Mutating a minibinder against a Hymenobacter plasmid stabilization protein

The target is a plasmid stabilization protein from Hymenobacter, or possibly one domain of it.

Target sequence: MAKITFTLGARDDLHQLHEYLTQTSPAYAERLLDKIISRVDALHQFPQMGWTLPEAPGDQLLRELLEGSYRIIYEVLPNDRILILKIHHTSRPLPDLSQL

Starting binder sequence: MSLDEIIEDAFNQLLKIARSISGGKSKEELKKEVKEFIEAYEKVKKKLEKAGKKKDSKEAYKEFKKHLDLILSIARAKQKRIQ

Folding the sequences together gives this model.
């Protein structure tokens, strides 16, 4: 079963998202983050379920999952490892993925 | 165990709780798992708040506490939904 790790960047994305949304609705912020965690958990069984991202730099094979308006960008690594790299709102320009 | 490893373990346990819901555990079992998770990491938080009062570790524990509070917030939301 795949091991999932959130990078520091992904943890900071989740924190910033929670802080931003809590200003309007703490209940919605908490529910959304719970849904994101549940979506990520599906990767234990289906690590390749996300769409491939052709804009990934170099030889990186990045994938994405959607939860509502949020993109969960991740990478499948050797030895059943999954690295969660970025949580990103679909209405925003995608950041430079080479920095992940 | 480093601070980063503690947070990684906390996220992994939060994912295991999400899997328990999809795996068909009873509502009572899920309530117990979430309660135990919250209690365990509230204790870790208190220990780190004490350690973070030391001059040489204050900034590291502040960043760690930020992520731990997030994880506990998600767990409390899950606890409410199981009710």
């Amino acid at each position: 079963m795949a091991k999932i790790t959130f990078t520091l960047g992904a943890r900071d994305d989740l924190h910033q998202l929670h802080e931003y949304l809590t200003q309007t609705s703490p209940a919605y912020a908490e529910r959304l983050l719970d849904k994101i965690i549940s979506r990520v958990d599906a990767l234990h069984q289906f690590p390749q379920m996300g769409w491939t991202l052709p804009e990934a730099p170099g030889d990186q094979l990045l994938r994405e999952l959607l939860e509502g308006s949020y993109r969960i960008i991740y990478e499948v690594l050797p030895n059943d490892r999954i690295l969660i790299l970025k949580i990103h709102h679909t209405s925003r320009p995608l950041p430079d993925l080479s920095q992940l | 165990m480093s601070l980063d490893e503690i947070i990684e373990d906390a996220f992994n346990q939060l994912l295991k709780i999400a899997r328990s819901i999809s795996g068909g555990k009873s509502k009572e079992e899920l309530k117990k798992e979430v309660k135990e998770f919250i209690e365990a990491y509230e204790k870790v938080k208190k220990k780190l708040e004490k350690a973070g009062k030391k001059k040489d570790s204050k900034e590291a524990y502040k960043e760690f506490k930020k992520h731990l509070d997030l994880i506990l917030s998600i767990a409390r939301a899950k606890q409410k939904r199981i009710q």

All structures and binding effects described here are computed predictions, not experimental measurements.

1. The first candidate carries F11W, H67G and K80N, and predicted affinity is much lower. No reliable binding pose emerges. In the starting design, binder Phe11 packs against target Phe6, Arg11, Leu14 and Ile37, a site that tryptophan may overfill. The other mutations remove the hydrogen bond from binder His67 to target Asp12 and the salt bridge from binder Lys80 to target Glu30, and glycine may also loosen the helix. The starting design remains the parent.

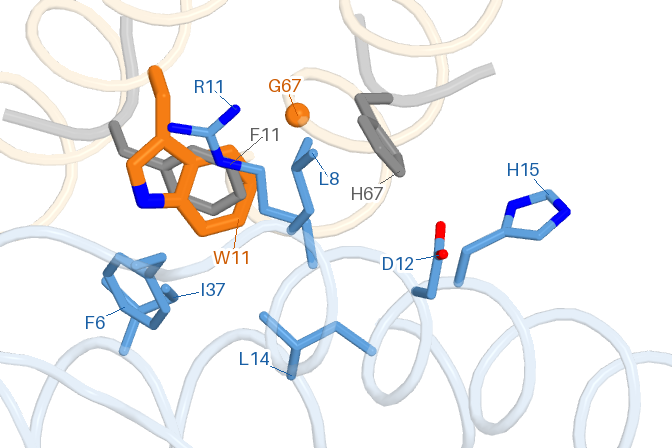
F11W and H67G laid onto the parent's pose near target Phe6, Arg11, Asp12 and Leu14, with old side chains gray, new ones orange and target residues blue. These views use one predicted model apiece and draw its polar contacts as dashes; a bond that most other predictions lack is treated as absent in the text.

2. With E8N, H67Y and L70M, predicted affinity is much higher. Binder Glu8 paired with target Lys3 and Thr5, whereas Asn8 hydrogen-bonds to the backbone of target Phe6, a strand contact well suited to an amide. Binder Tyr67 gives up the bond to target Asp12, and Met70 keeps target His15 and His18 while releasing Leu14 and Leu33. The pose shifts, bringing binder Leu15 onto target Phe6 and letting binder Ser22 hydrogen-bond to target Glu30. The gain may come from this reseating, and no single mutation can claim it. All three carry forward in the new parent.

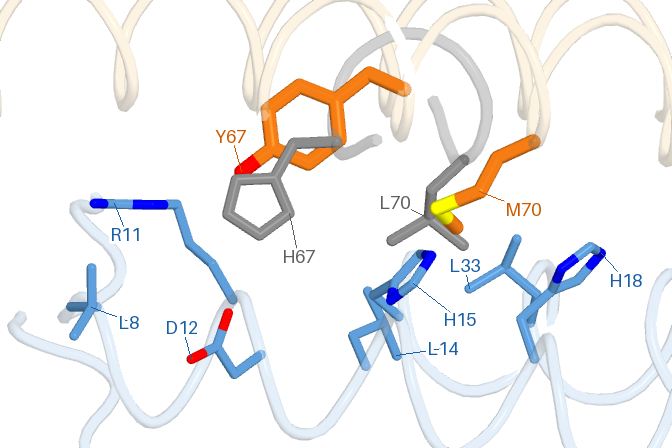
L70M and H67Y beside target Arg11, Asp12, Leu14, His15, His18 and Leu33.

3. Combining V34A, S73N and A77N is predicted to weaken binding greatly, and the complex cannot be modelled with confidence. In the parent, binder Ser73 grazes target His18 and Thr22, and Ala77 rests on target Pro26. Binder Val34, in the second helix, has no steady target contact, so shrinking it might disturb the binder's own fold. The contacts do not identify the cause.

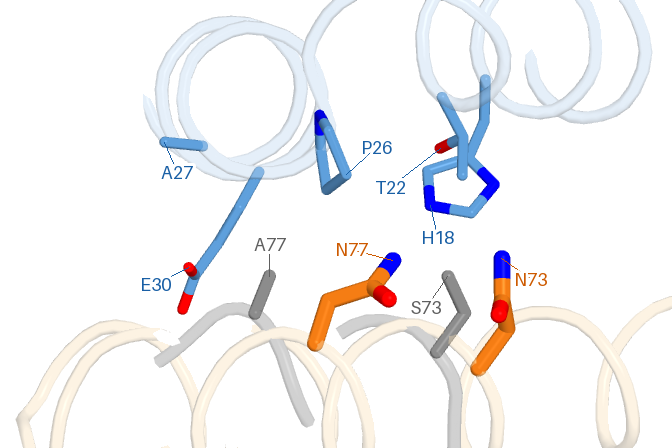
A77N and S73N near target His18, Thr22, Pro26 and Glu30.

4. Next come A18M, K66L and A77Q, and predicted affinity decreases sharply. Binder Met18 reaches target Asp34 and Ile37, and Gln77 meets target Glu30 instead of Pro26. Binder Leu66 still packs against target His15 but cannot keep lysine's salt bridge to Asp12. The pose moves, breaking the contacts of binder Leu15 with target Phe6 and binder Ser22 with target Glu30. The longer side chains may gain their contacts at the expense of the overall fit.

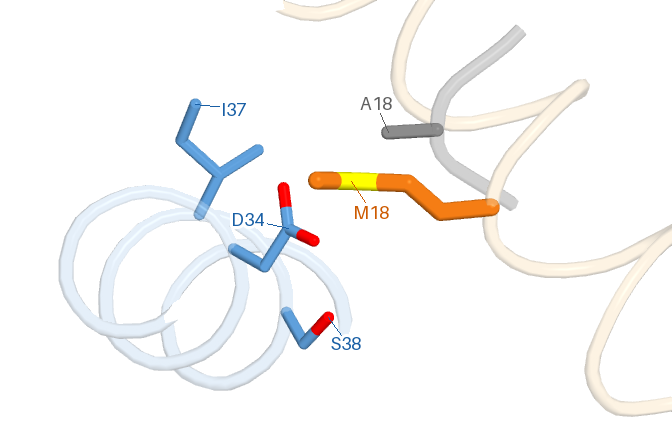
A18M beside target Asp34, Ile37 and Ser38, with the parent laid onto the new pose.

5. For D4L, R19V and S73D, predicted affinity is far lower. Two salt bridges disappear, from binder Asp4 to target Arg11 and from binder Arg19 to target Asp41. Binder Val19 still touches target Ile37 but offers nothing to the acidic residues nearby, while Asp73 only brushes target His18. The pose shifts, and lost charge pairing is a plausible cost.

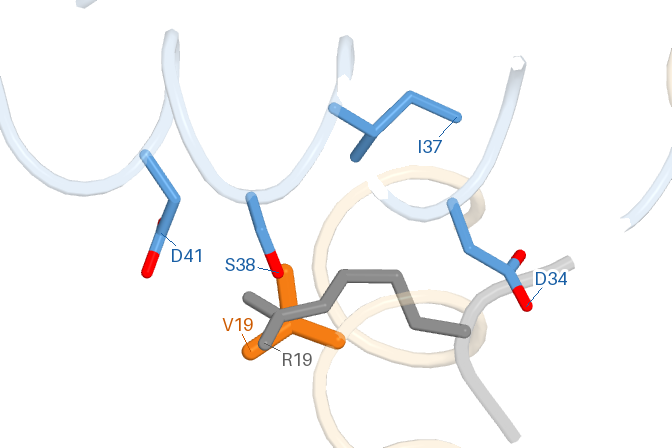
R19V facing target Asp34, Ile37, Ser38 and Asp41.

6. Introducing F11Y, A18V and I74M lowers predicted affinity greatly. Binder Tyr11 keeps the same target partners as phenylalanine, though its hydroxyl may sit poorly in a largely nonpolar site. Binder Val18 lies against target Ser38 rather than Leu33 and Ile37, and Met74 keeps target Leu33 but loses His18. Again the binder moves, and its Leu15 leaves target Phe6.

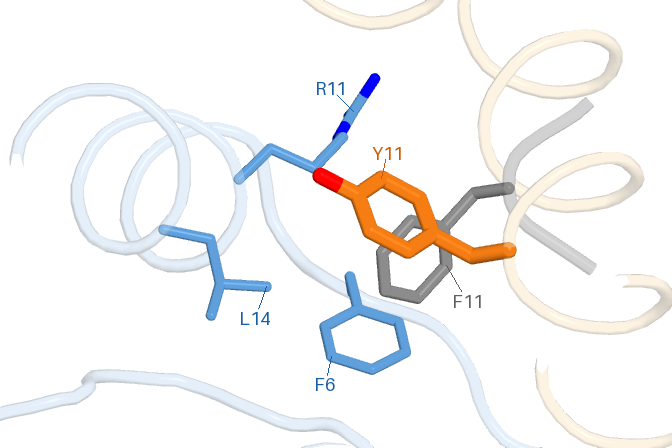
F11Y among target Phe6, Arg11 and Leu14, with the parent laid onto the new pose.

7. The mutations I7D, Y67E and R81F are predicted to weaken binding severely, leaving no dependable pose. Binder Ile7 and Tyr67 only skim target Arg11, and acids placed near that arginine might seem attractive, but they also lie close to target Asp12. Binder Phe81 cannot replace arginine's salt bridge to target Glu30, although it does remove a positive charge near target Arg31.

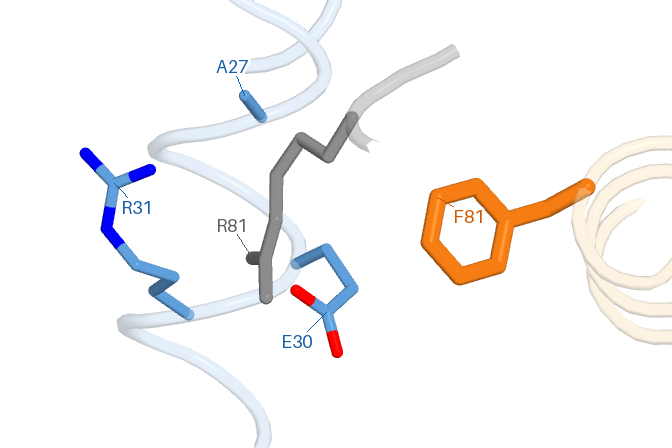
R81F laid onto the parent's pose near target Ala27, Glu30 and Arg31.

8. When S22I is paired with I74V, predicted affinity decreases greatly. Binder Ser22 hydrogen-bonded to target Glu30, whereas isoleucine merely packs against Glu30 and Asp34, covering acidic groups without offering them a polar partner. The shorter binder Val74 keeps target His18 but trades Leu33 for Glu30. Either change could outweigh the new hydrogen bond from binder Tyr67 to target Arg11.

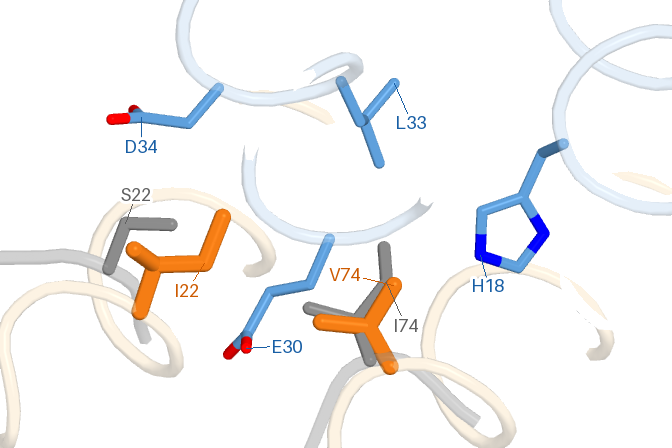
I74V and S22I beside target His18, Glu30, Leu33 and Asp34.

9. When A18I is paired with A77N, predicted affinity increases. Binder Ala18 hardly reached target Leu33 and Ile37, while isoleucine packs against both, plausibly filling a hydrophobic gap. Binder Asn77 keeps the contact with target Pro26. Binder Arg19 now also engages target Asp34, although the salt bridge from binder Lys66 to target Asp12 is lost. The two mutations are not tested separately, and both pass into the new parent. The presence of A77N here suggests that it does not by itself explain candidate 3.

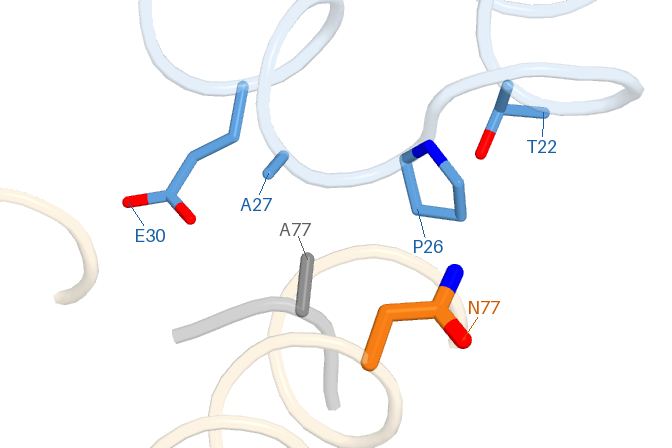
A77N near target Thr22, Pro26, Ala27 and Glu30.

10. A candidate with F11Q, N12D and R19N has far lower predicted affinity and no trustworthy pose. Glutamine replaces the binder's aromatic ring against target Phe6 and Leu14 with a polar group. Binder Asn19, short and neutral, cannot reproduce arginine's salt bridges to target Asp34 and Asp41. Binder Asp12 adds a charge where asparagine lightly touched target Ile4 and Phe6. Both packing and charge pairing probably suffer.

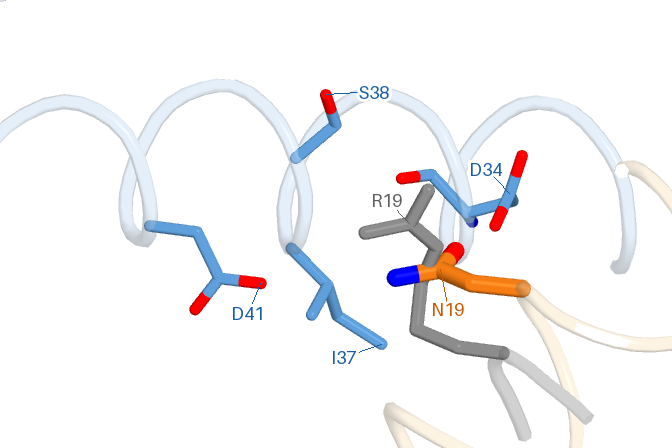
R19N laid onto the parent's pose beside target Asp34, Ile37, Ser38 and Asp41.

11. Together, N8S, F11L and R81M are predicted to weaken binding greatly. The binder has no well-defined placement, so the parent's contacts are the only guide. Binder Ser8 may be too short to reach the backbone of target Phe6, Leu11 is hydrophobic but lacks the broad face of a ring, and Met81 has no charge to pair with target Glu30.

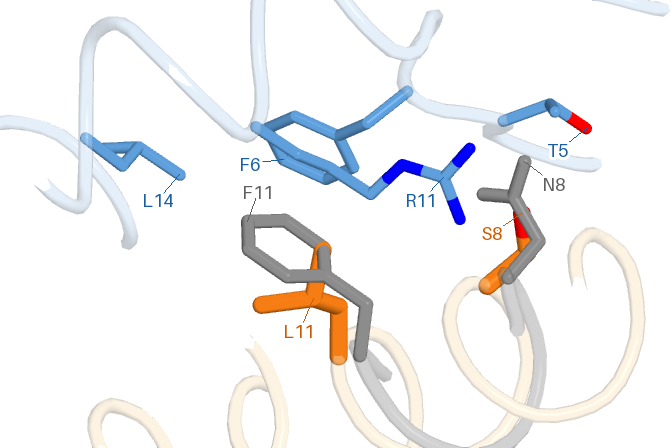
F11L and N8S near target Thr5, Phe6, Arg11 and Leu14.

12. Predicted affinity is much lower with L15G, K66A and M70F. Binder Phe70 extends its packing to target Leu14 and Leu33, but Ala66 loses target His15. Binder Gly15 gives up leucine's packing against target Phe6 and Ile37 and may destabilize its helix. In the shifted pose, binder Ile18 leaves target Leu33 and binder Arg19 leaves target Asp34. Extra contacts at one position need not repay losses elsewhere.

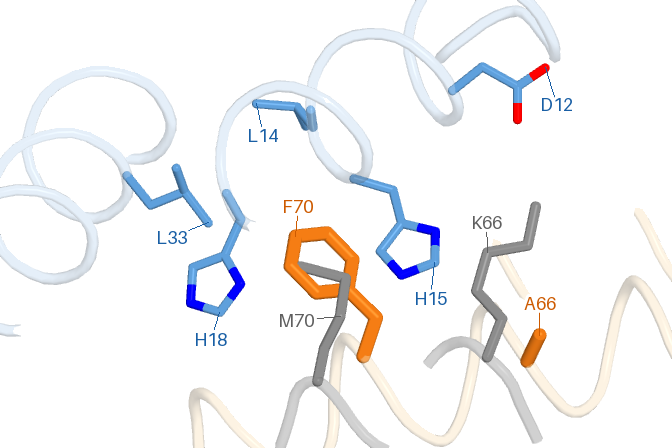
M70F and K66A near target Asp12, Leu14, His15, His18 and Leu33.

13. With the conservative pair F11Y and K78R, predicted affinity decreases steeply. Binder Tyr11 again retains its neighbours, while Arg78 only grazes target Glu30, where lysine formed a salt bridge. Binder Ser22 also loses its bond to that glutamate, and binder Ile18 parts from target Leu33. The recurrence of F11Y from candidate 6 casts suspicion on the hydroxyl, though neither candidate isolates it.

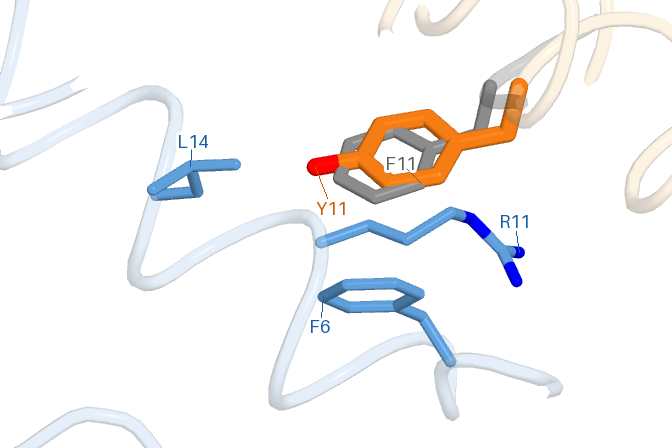
F11Y against target Phe6, Arg11 and Leu14.

14. The set D4S, R19E and K66Y gives much lower predicted affinity, with no credible pose. Binder Glu19 would put a negative charge beside target Asp34 and Asp41, likely turning attraction into repulsion. Binder Ser4 forfeits the salt bridge to target Arg11, and Tyr66 brings a bulky ring to where lysine lay against target His15.

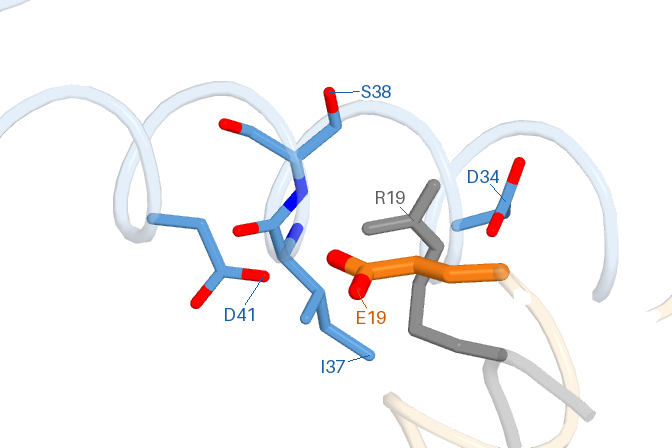
R19E laid onto the parent's pose facing target Asp34, Ile37, Ser38 and Asp41.

15. Making S22N and I74H is predicted to weaken binding considerably. Binder Asn22 hydrogen-bonds to target Ser38 instead of Glu30, and His74 bonds to target Glu30 and Asp34. These pairings look reasonable, but the pose shifts, separating binder Leu15 from target Phe6 and binder Ile18 from target Leu33. The new polar contacts seem to come at the price of the parent's hydrophobic fit.

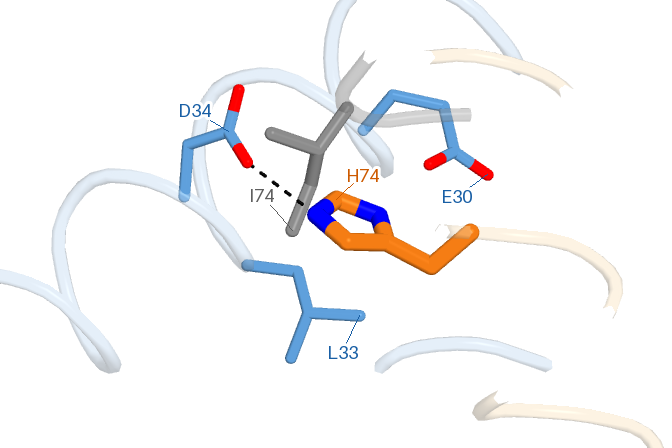
I74H beside target Glu30, Leu33 and Asp34, with the parent laid onto the new pose.

16. After N8D and R81D, predicted affinity is far lower. Binder Asp8 exchanges the backbone hydrogen bond to target Phe6 for a salt bridge with target Arg11, which binder Asp4 loses. Binder Asp81 makes no steady contact where arginine paired with target Glu30, and binder Lys78 loses that partner too. Reversing a charge near this glutamate may unsettle that end of the interface.

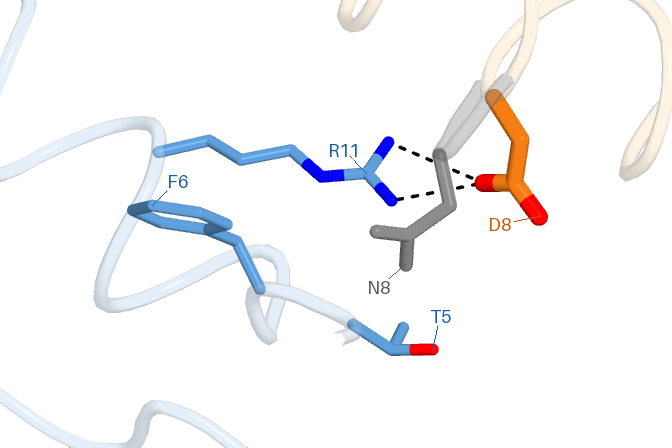
N8D near target Thr5, Phe6 and Arg11.

17. Under K66L, S73N and R81F, predicted affinity decreases greatly, and the binder's position is uncertain. Binder Leu66 replaces the lysine on target His15, and Asn73 enlarges a side chain near target His18 and Thr22. Binder Phe81 removes a salt bridge to target Glu30, as in candidate 7, which makes it a suspect without proving the case.

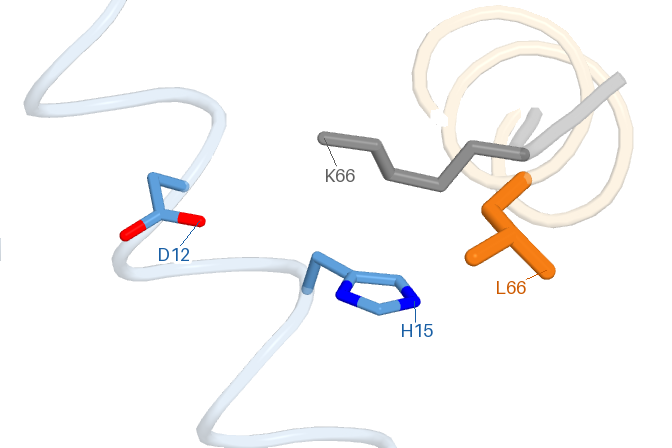
K66L near target Asp12 and His15.

18. Combining N8D and S73N leaves predicted affinity about the same. Binder Asp8 loses the backbone bond to target Phe6, and binder Asp4 loses target Arg11, but binder Asn73 gains hydrogen bonds to target His18 and Thr22. These changes may offset one another. Since both mutations are tolerated here, their companions in candidates 3, 16 and 17 become likelier causes of those losses. The parent is retained.

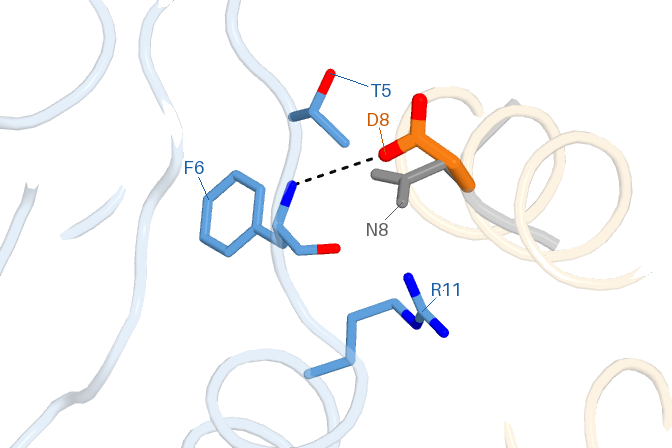
N8D beside target Thr5, Phe6 and Arg11.

The best design overall is candidate 9, which carries E8N, A18I, H67Y, L70M and A77N. Its interface is modelled with confidence, and its predicted affinity is much higher than that of the starting design.

Final binder sequence: MSLDEIINDAFNQLLKIIRSISGGKSKEELKKEVKEFIEAYEKVKKKLEKAGKKKDSKEAYKEFKKYLDMILSIARNKQKRIQ

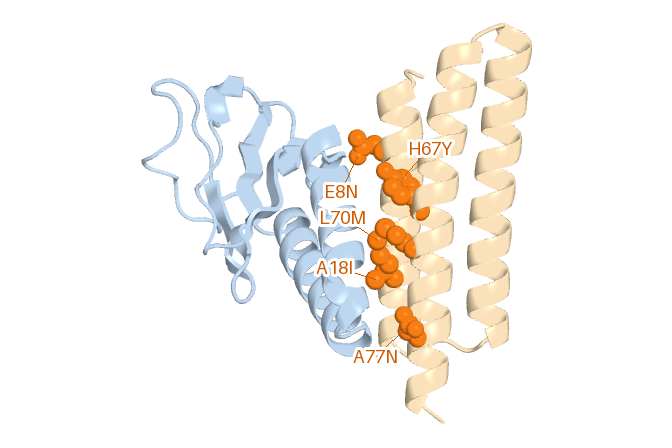
The final complex, with the target pale blue, the binder pale orange and side chains that differ from the start shown as orange spheres.

The predictions favor a hydrophobic stripe along the binder's first helix: Phe11 against target Phe6, Arg11 and Leu14, Leu15 against target Phe6 and Ile37, and Ile18 against target Leu33 and Ile37. On the third helix, binder Met70 and Ile74 share target His18, with Lys66 on target His15 and Asn77 on target Pro26.

Around this core, the models favor positive charges facing the target's acids: binder Arg19 for Asp34 and Asp41, and binder Lys78 and Arg81 for Glu30, which also accepts a hydrogen bond from the small binder Ser22. Binder Asn8 suits the target strand and Asp4 suits target Arg11, though both contacts can be lost without a net predicted cost when Asn73 is present.

The predictions argue against replacing binder Phe11, even with tyrosine, against glycine in the contacting helices, against neutralizing or reversing binder Arg19 or Arg81, and against enlarging Ser22. Because every candidate combines mutations, these position-by-position preferences remain inferences.